Redesigning a three-helix minibinder against RecX from Gordonia

A tryptophan stands out on the surface this binder had to cover. Around it lie greasy leucines, a few arginines and a cluster of acidic residues, so a good partner needs both oily and charged side chains, each in the right place. The target is the regulatory protein RecX from Gordonia, whose family is known for modulating the recombinase RecA. The binder is a 69-residue minibinder. Structures and outcomes alike are computed here, and no experiment has tested any of them.

Target sequence: MRSADTEDDAAPGRGGERQPPSAWDAALRLLGVRARSRQEMRDRLTKKGFEPAVVDDVMTRLDRSQLLDDDDFATEWVRSRHMHSGRGRVALRQELRQKGVDSAIIENALEEIDPAGERAIAARLVERKLSVSDAELAQQDRVHREKVFRRLAGMLLRRGYPQSLAIEVVEQVLAETSAES
Starting design: PFPRALFLLLRALLRSAVREKRQSSDPGRRSRARRDIVFYLRELEEALGDEAAERVLIEVWEEVEAEEE

Predicted structure:
Amino acid sequence: MRSADTEDDAAPGRGGERQPPSAWDAALRLLGVRARSRQEMRDRLTKKGFEPAVVDDVMTRLDRSQLLDDDDFATEWVRSRHMHSGRGRVALRQELRQKGVDSAIIENALEEIDPAGERAIAARLVERKLSVSDAELAQQDRVHREKVFRRLAGMLLRRGYPQSLAIEVVEQVLAETSAES
Amino acid sequence: PFPRALFLLLRALLRSAVREKRQSSDPGRRSRARRDIVFYLRELEEALGDEAAERVLIEVWEEVEAEEE
């Protein structure tokens, strides 16, 4: 029954039983959740068990209908992951490459990240993770300060912030905490 | 047996969603427009079948593109 919907163009009857999900129906359901890259759509349909020829047909139909748009996908992905999950541009670039998006499209989408905004999000993450006791010990003991620095910079690196930005932000937050007290 | 008035309404709603997806720079509006396109396409498929609904969507994209000329 894998090809029933793609080979049966007649309008479905309204019998009491649903027809098996088609690859086309699966594709539309995936797009109803969020935008998908071309590579992600192919991968998802393949993982659902559809044969390569069926997947190829669905991909052709999606292209013809303009339902796939890697530029739009990349823009939506960047804004969602940056604003809602606090991901830095290094991680977003890697995520988009893993989704099979072309490099020129990736860099265009990343241009929407406001550098001051990226810095502000990183600073807020560091401030939330820096306890009062660690801040106090970092002001009194250089070995402790180095440990705190490595921990916080490492946290930013794992979230995908550029190394130079991670270093600058942690140094700034530690200096600001010192001045307040 | 699909009422003409309902078809014209669904087509107009689809066209509005396509225009929004094409013209908006707001990601929230674009995401909602994409979901609306998918929803109206599925409603048209229910009424007309997959092939006819796909043709309507392609026509609507072309119409919206032509408006910009």

The tryptophan is the target's W24. Close by are D25, L28 and L31, with R61 and R64 on another helix. A loop runs from S65 through L67 to D69, and D72, E76 and R79 follow it. In the starting model, helix 2 of the binder supplied most of the contacts: R30 and R34 faced target acids, while V38 and L41 met target leucines. Helix 3 added E54, L57 and W61. Each mutant below was compared with the best design so far, called the template.

1. The first mutant combined L41K, D50L and E54D. In the template, L41 on helix 2 packed against the target's L28. On helix 3, D50 made only slight contact with W24 and R61, and E54 formed a salt bridge with R61. Affinity after these mutations was predicted to stand far below that of the template, which stayed in place. The model could not settle on a placement for the mutant, so there are no new contacts to read. One plausible factor is that L41K put a charge where an oily side chain had met a leucine, but the three changes cannot be separated.

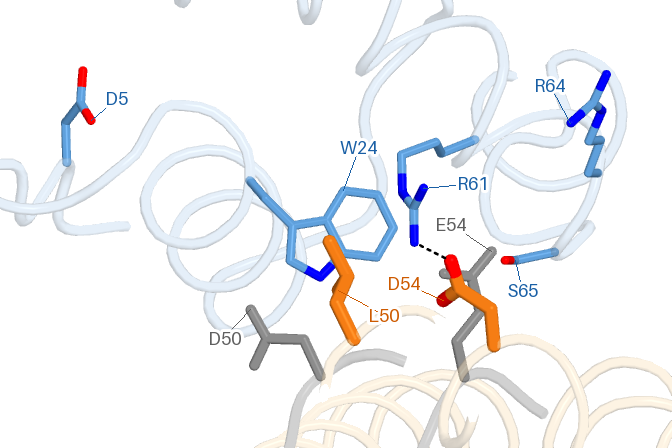
Close-up of E54D and D50L near the target's W24, R61, R64 and S65, with the old side chains gray, the new ones orange and the target's residues blue. The close-ups each come from a single predicted structure, whose polar contacts are dashed; the description keeps to bonds found in a majority of the models.

2. Next came R34A, I37E and G49E. The binder's R34, on helix 2, held a salt bridge with the target's E76, hydrogen-bonded to the backbone of L31 and packed on the target's own R34 and A35. I37 grazed L67, and G49, in the loop before helix 3, had no steady contact. Carrying these mutations, the complex appeared far less stable than the template in the predictions, and the template was kept. Again no reliable pose emerged. R34A removed a positive charge facing an acid, which may have contributed, though I37E also set a negative charge near a leucine.

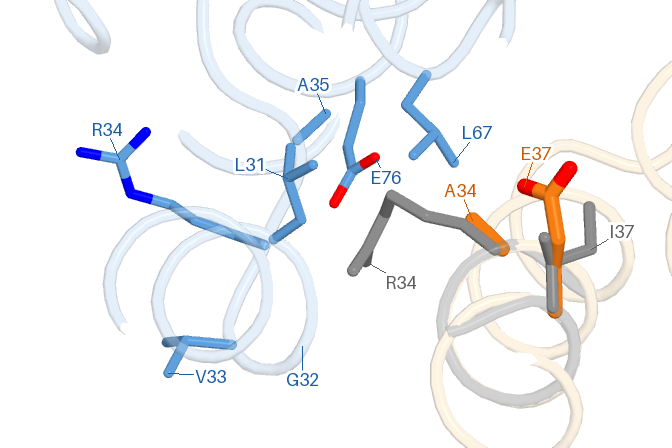
Close-up of R34A and I37E laid onto the earlier design's pose, near the target's L31, A35, L67 and E76.

3. This mutant carried V38A, E45S and D50E. V38 packed on the target's L28 and L31, E45 hydrogen-bonded to W24 from the end of helix 2, and D50 only brushed W24 and R61. The computed comparison with the template was clearly positive for binding, so this mutant became the new template. The binder shifted its pose. A38 kept L28 only, and S45 barely reached W24, while E50 now packed on W24, hydrogen-bonded to S22 and formed a salt bridge with R61. Glutamate is longer than aspartate, which probably helped it reach, but the gain belongs to the set, not to any one mutation.

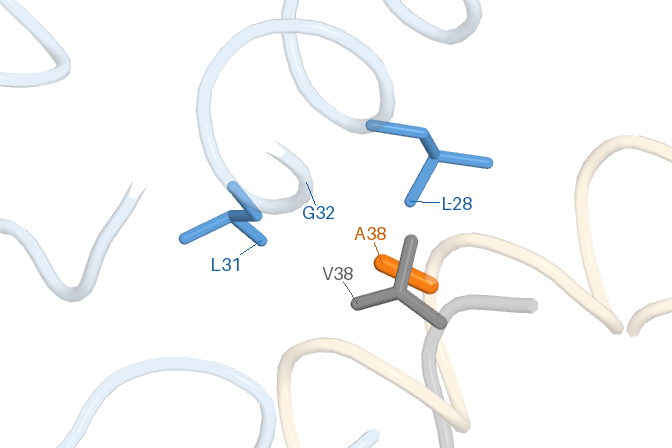
Close-up of V38A near the target's L28, L31 and G32.

4. W61I was a single mutation on helix 3, where W61 packed on the target's R64 and Q66. Following W61I, the complex showed essentially unchanged predicted binding, and the template stayed. I61 packed on S65 and Q66 instead, giving up R64. Isoleucine is smaller but still oily, which may be why the swap cost little.

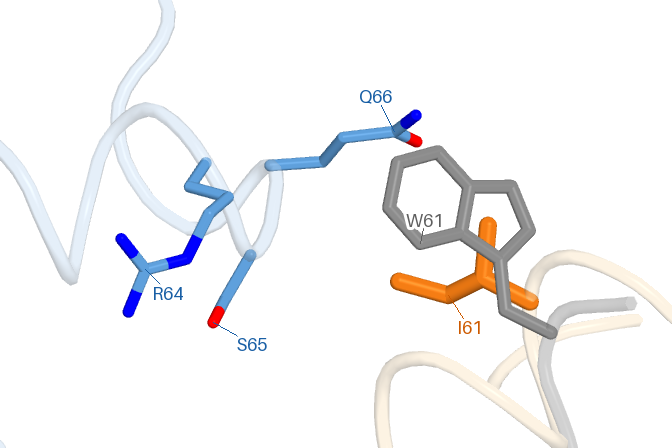
Close-up of W61I near the target's R64, S65 and Q66.

5. R35Q, L41W and E54Y were made together. R35 packed on the target's G32, L41 on W24 and L28, and E54 packed on W24 while forming salt bridges with R61 and R64. Affinity after the three mutations was predicted to stand far below that of the template, which was retained. W41 actually touched more, adding S65 and L67, and Y54 still packed on W24 and R61. What vanished was the negative charge facing two arginines, a likely part of the loss, although the mutant does not isolate it.

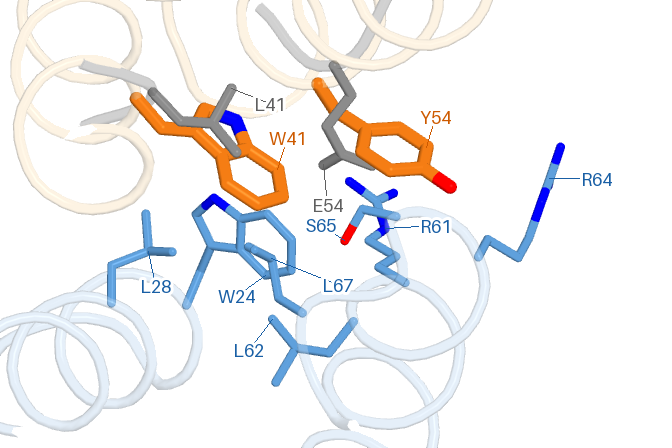
Close-up of L41W and E54Y near the target's W24, L28, R61, R64 and L67.

6. A38L enlarged the helix 2 residue that packed on the target's L28. Carrying A38L, the complex appeared about as stable as the template in the predictions, so the template did not change. L38 packed on both L28 and L31, but the pose shifted as well: the binder's K21 exchanged a hydrogen bond with Q66 for a salt bridge with D72, and D26 lost its salt bridge with R79. The extra oily contact may have been offset by such losses.

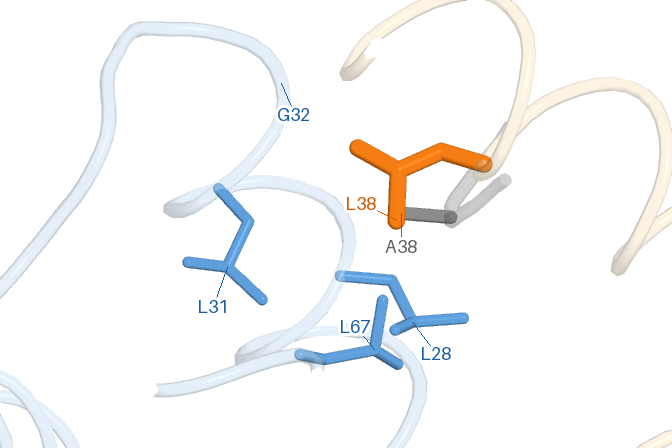
Close-up of A38L near the target's L28, L31, G32 and L67.

7. R34Q, R42Y and E50Q each replaced a charged residue with an uncharged one. R34 formed salt bridges with the target's D69 and D72, packed on L67 and hydrogen-bonded to the backbone of Q66. R42 formed a salt bridge with D25 and packed on L28 and R29, despite the like charge of R29. E50 touched S22, W24 and R61. The computed comparison with the template was strongly negative for binding, and the mutant was dropped. Q34 kept only a hydrogen bond to the backbone of L67, Y42 packed on D25 and L28 and hydrogen-bonded to R29, and Q50 merely packed on W24. The joint loss of salt bridges is the likeliest explanation.

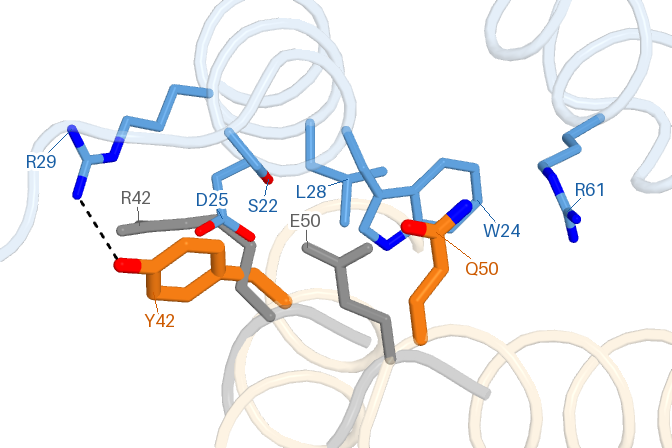
Close-up of R42Y and E50Q near the target's S22, W24, D25, R29 and R61.

8. W61Y returned to the helix 3 position where the tryptophan packed on the target's R64 and Q66. Following W61Y, the complex showed clearly improved predicted binding, and this mutant became the template. Y61 packed on S65 and Q66 and hydrogen-bonded to the backbone of S65. Nearby, E54 gained a hydrogen bond to W24 but lost its salt bridge with R64. Tyrosine stays aromatic while adding a polar hydroxyl, which may suit this mixed patch.

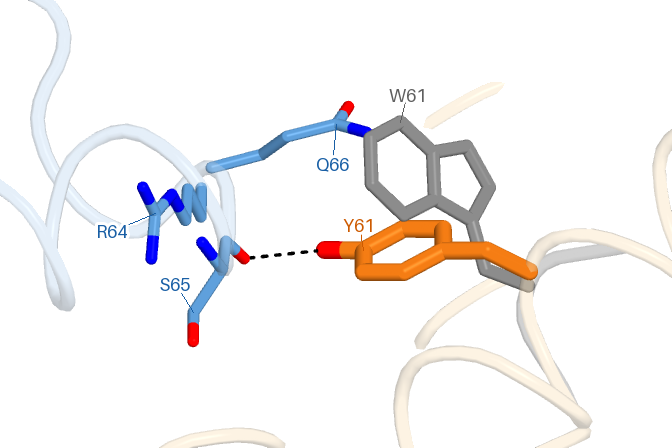
Close-up of W61Y near the target's R64, S65 and Q66.

9. I37L exchanged one oily side chain for another of the same size, at a helix 2 position packed on the target's L67. Affinity after I37L was predicted to stand level with that of the template, which was kept. L37 packed on L67 just as before. The similar size and greasiness of the two residues probably explain the tie.

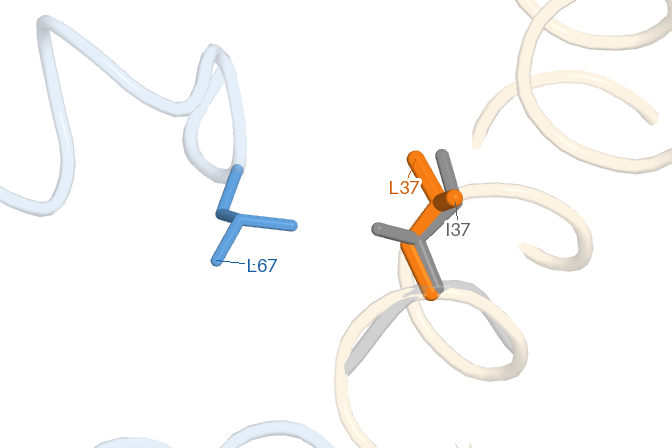
Close-up of I37L near the target's L67.

10. R34E, E50Q and L57D came together. R34 packed on L67 and D69 and bridged to D69 and D72. E50 hydrogen-bonded to S22, packed on W24 and formed a salt bridge with R61, and L57 packed on S65. Carrying these mutations, the complex appeared far less stable than the template in the predictions, and the template remained. The model gave no dependable pose. R34E turned an attraction to two target acids into a likely repulsion, though the other two mutations may also have hurt.

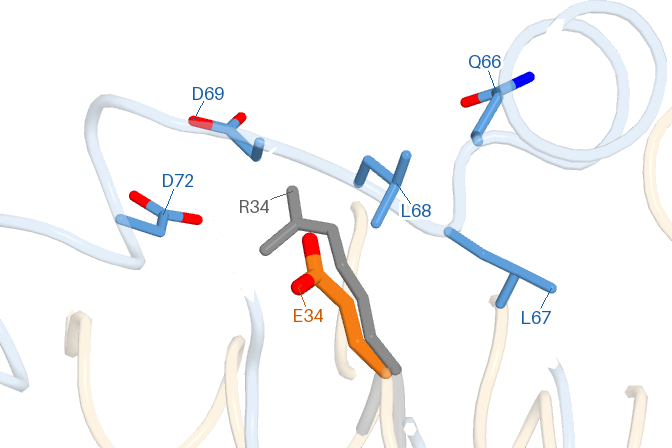
Close-up of R34E laid onto the earlier design's pose, near the target's L67, D69 and D72.

11. K21R, L41I and E54D all kept the general character of the residue they replaced. K21, on helix 1, hydrogen-bonded to the target's Q66. L41 packed on W24 and L28, and E54 packed on and hydrogen-bonded to W24 while bridging to R61. The computed comparison with the template was strongly negative for binding, so nothing was carried forward. The pose shifted: R21 bridged to D72, I41 kept L28 but lost W24, and D54 bridged to R64 instead of R61. Aspartate's shorter side chain may have weakened the hold around W24, but the blame cannot be divided.

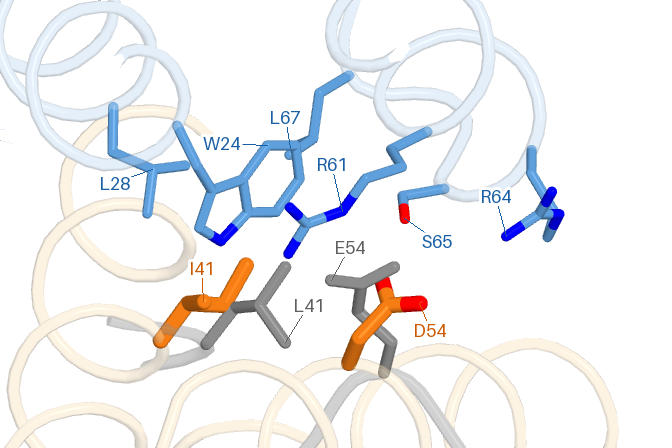
Close-up of E54D and L41I near the target's W24, L28, R61 and R64.

12. E50D shortened the acid that hydrogen-bonded to the target's S22, packed on W24 and bridged to R61. Following E50D, the complex showed essentially unchanged predicted binding, and the template stayed. D50 packed on W24 but lost the other two contacts. Why that loss cost so little is not clear from the contacts.

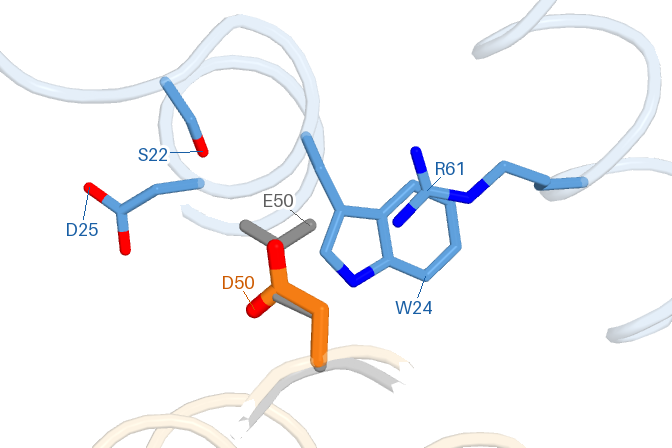
Close-up of E50D near the target's S22, W24, D25 and R61.

13. R34K was tested alone. R34 packed on the target's L67 and D69 and formed salt bridges with D69 and D72. Affinity after R34K was predicted to stand below that of the template, which was kept. K34 bridged to D72 and E76 but no longer touched L67 or D69. The charge survived, so the lost packing is a plausible cause.

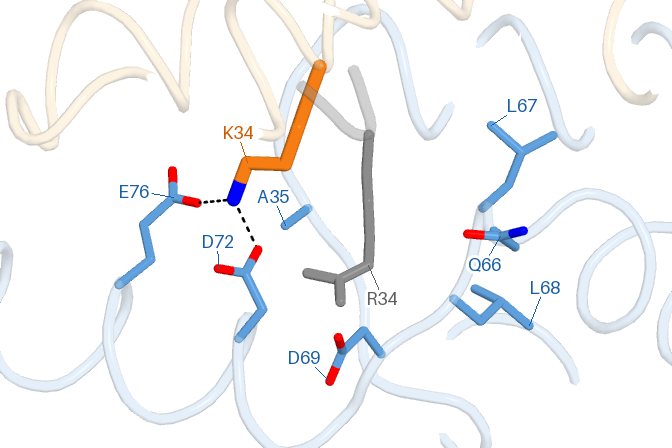
Close-up of R34K near the target's L67, D69, D72 and E76.

14. R35Y, L41E and R42K changed three helix 2 residues. R35 packed on the target's G32, L41 on W24 and L28, and R42 on L28 and R29 while bridging to D25. Carrying these mutations, the complex appeared far less stable than the template in the predictions, and the mutant was set aside. Y35 packed on L31 and G32, and K42 kept its salt bridge and L28. E41, however, dropped W24 and L28 for a hydrogen bond to S65. A charged side chain in that oily spot is a reasonable suspect, not a proven one.

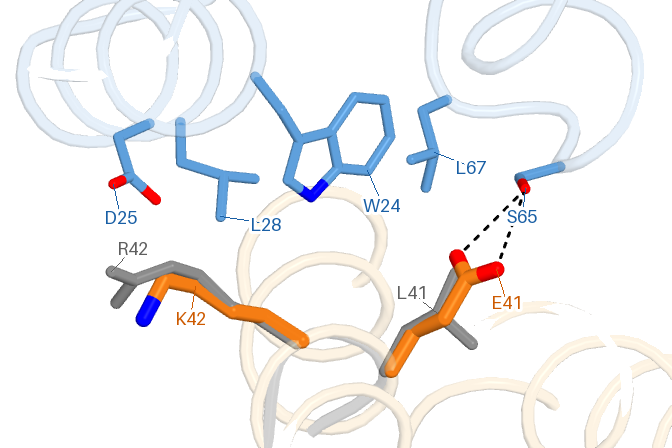
Close-up of R42K and L41E, with the old binder laid onto the new pose, near the target's W24, D25, L28 and S65.

15. S31N, R34K and Y61F followed. S31 hydrogen-bonded to the target's E76, R34 packed on L67 and D69 and bridged to D69 and D72, and Y61 packed on S65 and Q66 with a hydrogen bond to the backbone of S65. The computed comparison with the template was flat for binding, so the template held. N31 kept E76 and added a hydrogen bond to the backbone of D72, K34 kept L67 and D72, and F61 kept its packing but not its hydrogen bond. The new polar contacts of N31 may have compensated for losses elsewhere.

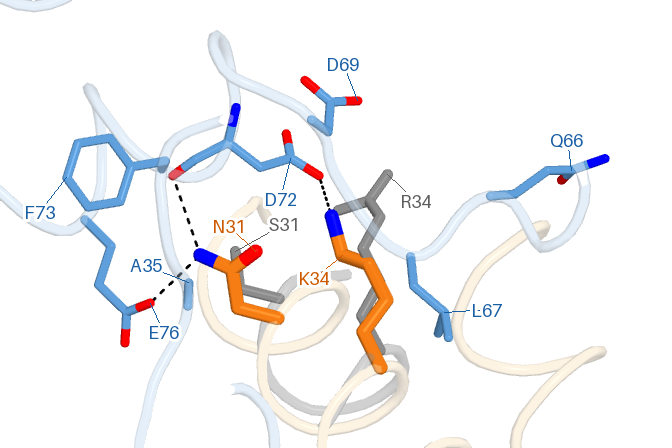
Close-up of R34K and S31N near the target's L67, D69, D72 and E76.

16. R34P, R42I and Y61F were combined. R34 packed on L67 and D69 and bridged to D69 and D72. R42 bridged to D25 and packed on L28 and R29, while Y61 packed on S65 and Q66 and hydrogen-bonded to the backbone of S65. Following these mutations, the complex showed severely impaired predicted binding, and the template was unchanged. P34 packed only on L67, I42 only on L28 and R29, and F61 only on S65 and Q66. Two positive charges facing target acids were gone, which probably mattered.

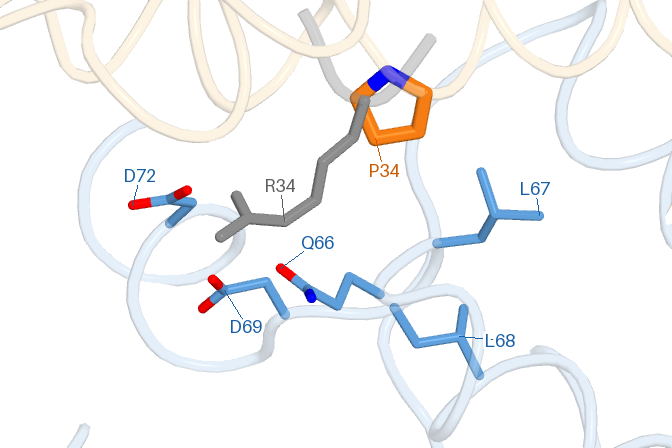
Close-up of R34P near the target's L67, D69 and D72.

17. D26H, R34N and E54R made up this mutant. D26, in the loop before helix 2, formed a salt bridge with the target's R79. R34 packed on L67 and D69 and bridged to D69 and D72, and E54 packed on and hydrogen-bonded to W24 while bridging to R61. Affinity after these mutations was predicted to stand far below that of the template, which was retained. H26 had no steady contact, N34 kept only a hydrogen bond to the backbone of L67, and R54 packed on W24 and R61. R54 also brought like charges together at R61, a probable contributor.

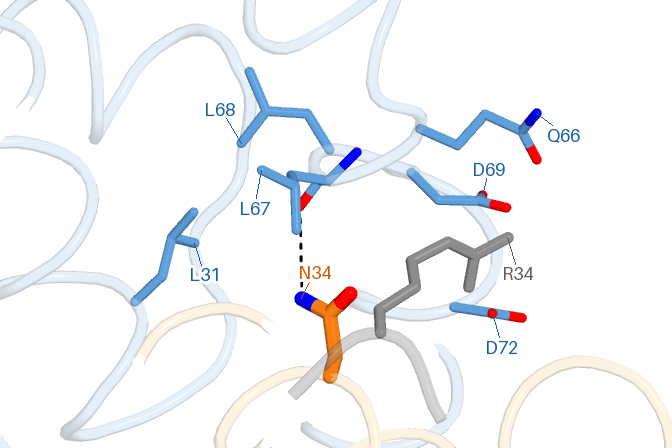
Close-up of R34N near the target's L67, D69 and D72.

The best design overall was therefore the W61Y mutant from trial 8, which also carried V38A, E45S and D50E. It was predicted to bind far better than the starting design.

Final design: PFPRALFLLLRALLRSAVREKRQSSDPGRRSRARRDIAFYLRELSEALGEEAAERVLIEVYEEVEAEEE

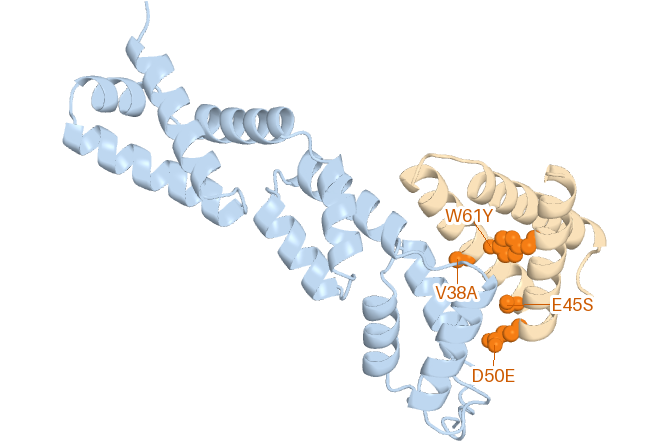
The whole final complex, with the target pale blue, the binder pale orange and the side chains that differ from the start shown as orange spheres.

What this target wants from a binder

The predictions favor a positive charge at binder position 34, facing the target's D69 and D72. Arginine is the safest choice. Lysine alone was worse, though it held level alongside S31N and Y61F. Alanine, glutamine, glutamate, proline and asparagine all appeared in mutants that fell far behind, always with other changes.

Position 41 favors leucine, against W24 and L28. Lysine, glutamate, tryptophan and isoleucine all sat in failing sets, but none was tested alone. Position 42 appears to suit arginine beside D25, with the same caveat.

On helix 3, position 54 favors glutamate near W24 and R61. Aspartate, tyrosine and arginine there all came in failing combinations. Position 50 is more forgiving, since aspartate alone matched glutamate. At position 61, tyrosine beat tryptophan, which isoleucine had only matched. Phenylalanine was never isolated, so the value of the hydroxyl remains open.

Positions 37 and 38 accept modest oily residues: isoleucine and leucine tied at 37, alanine and leucine at 38. The main things to avoid are negative charge opposite D69 and D72, positive charge beside R61, and charged side chains in the oily pocket formed by W24 and L28.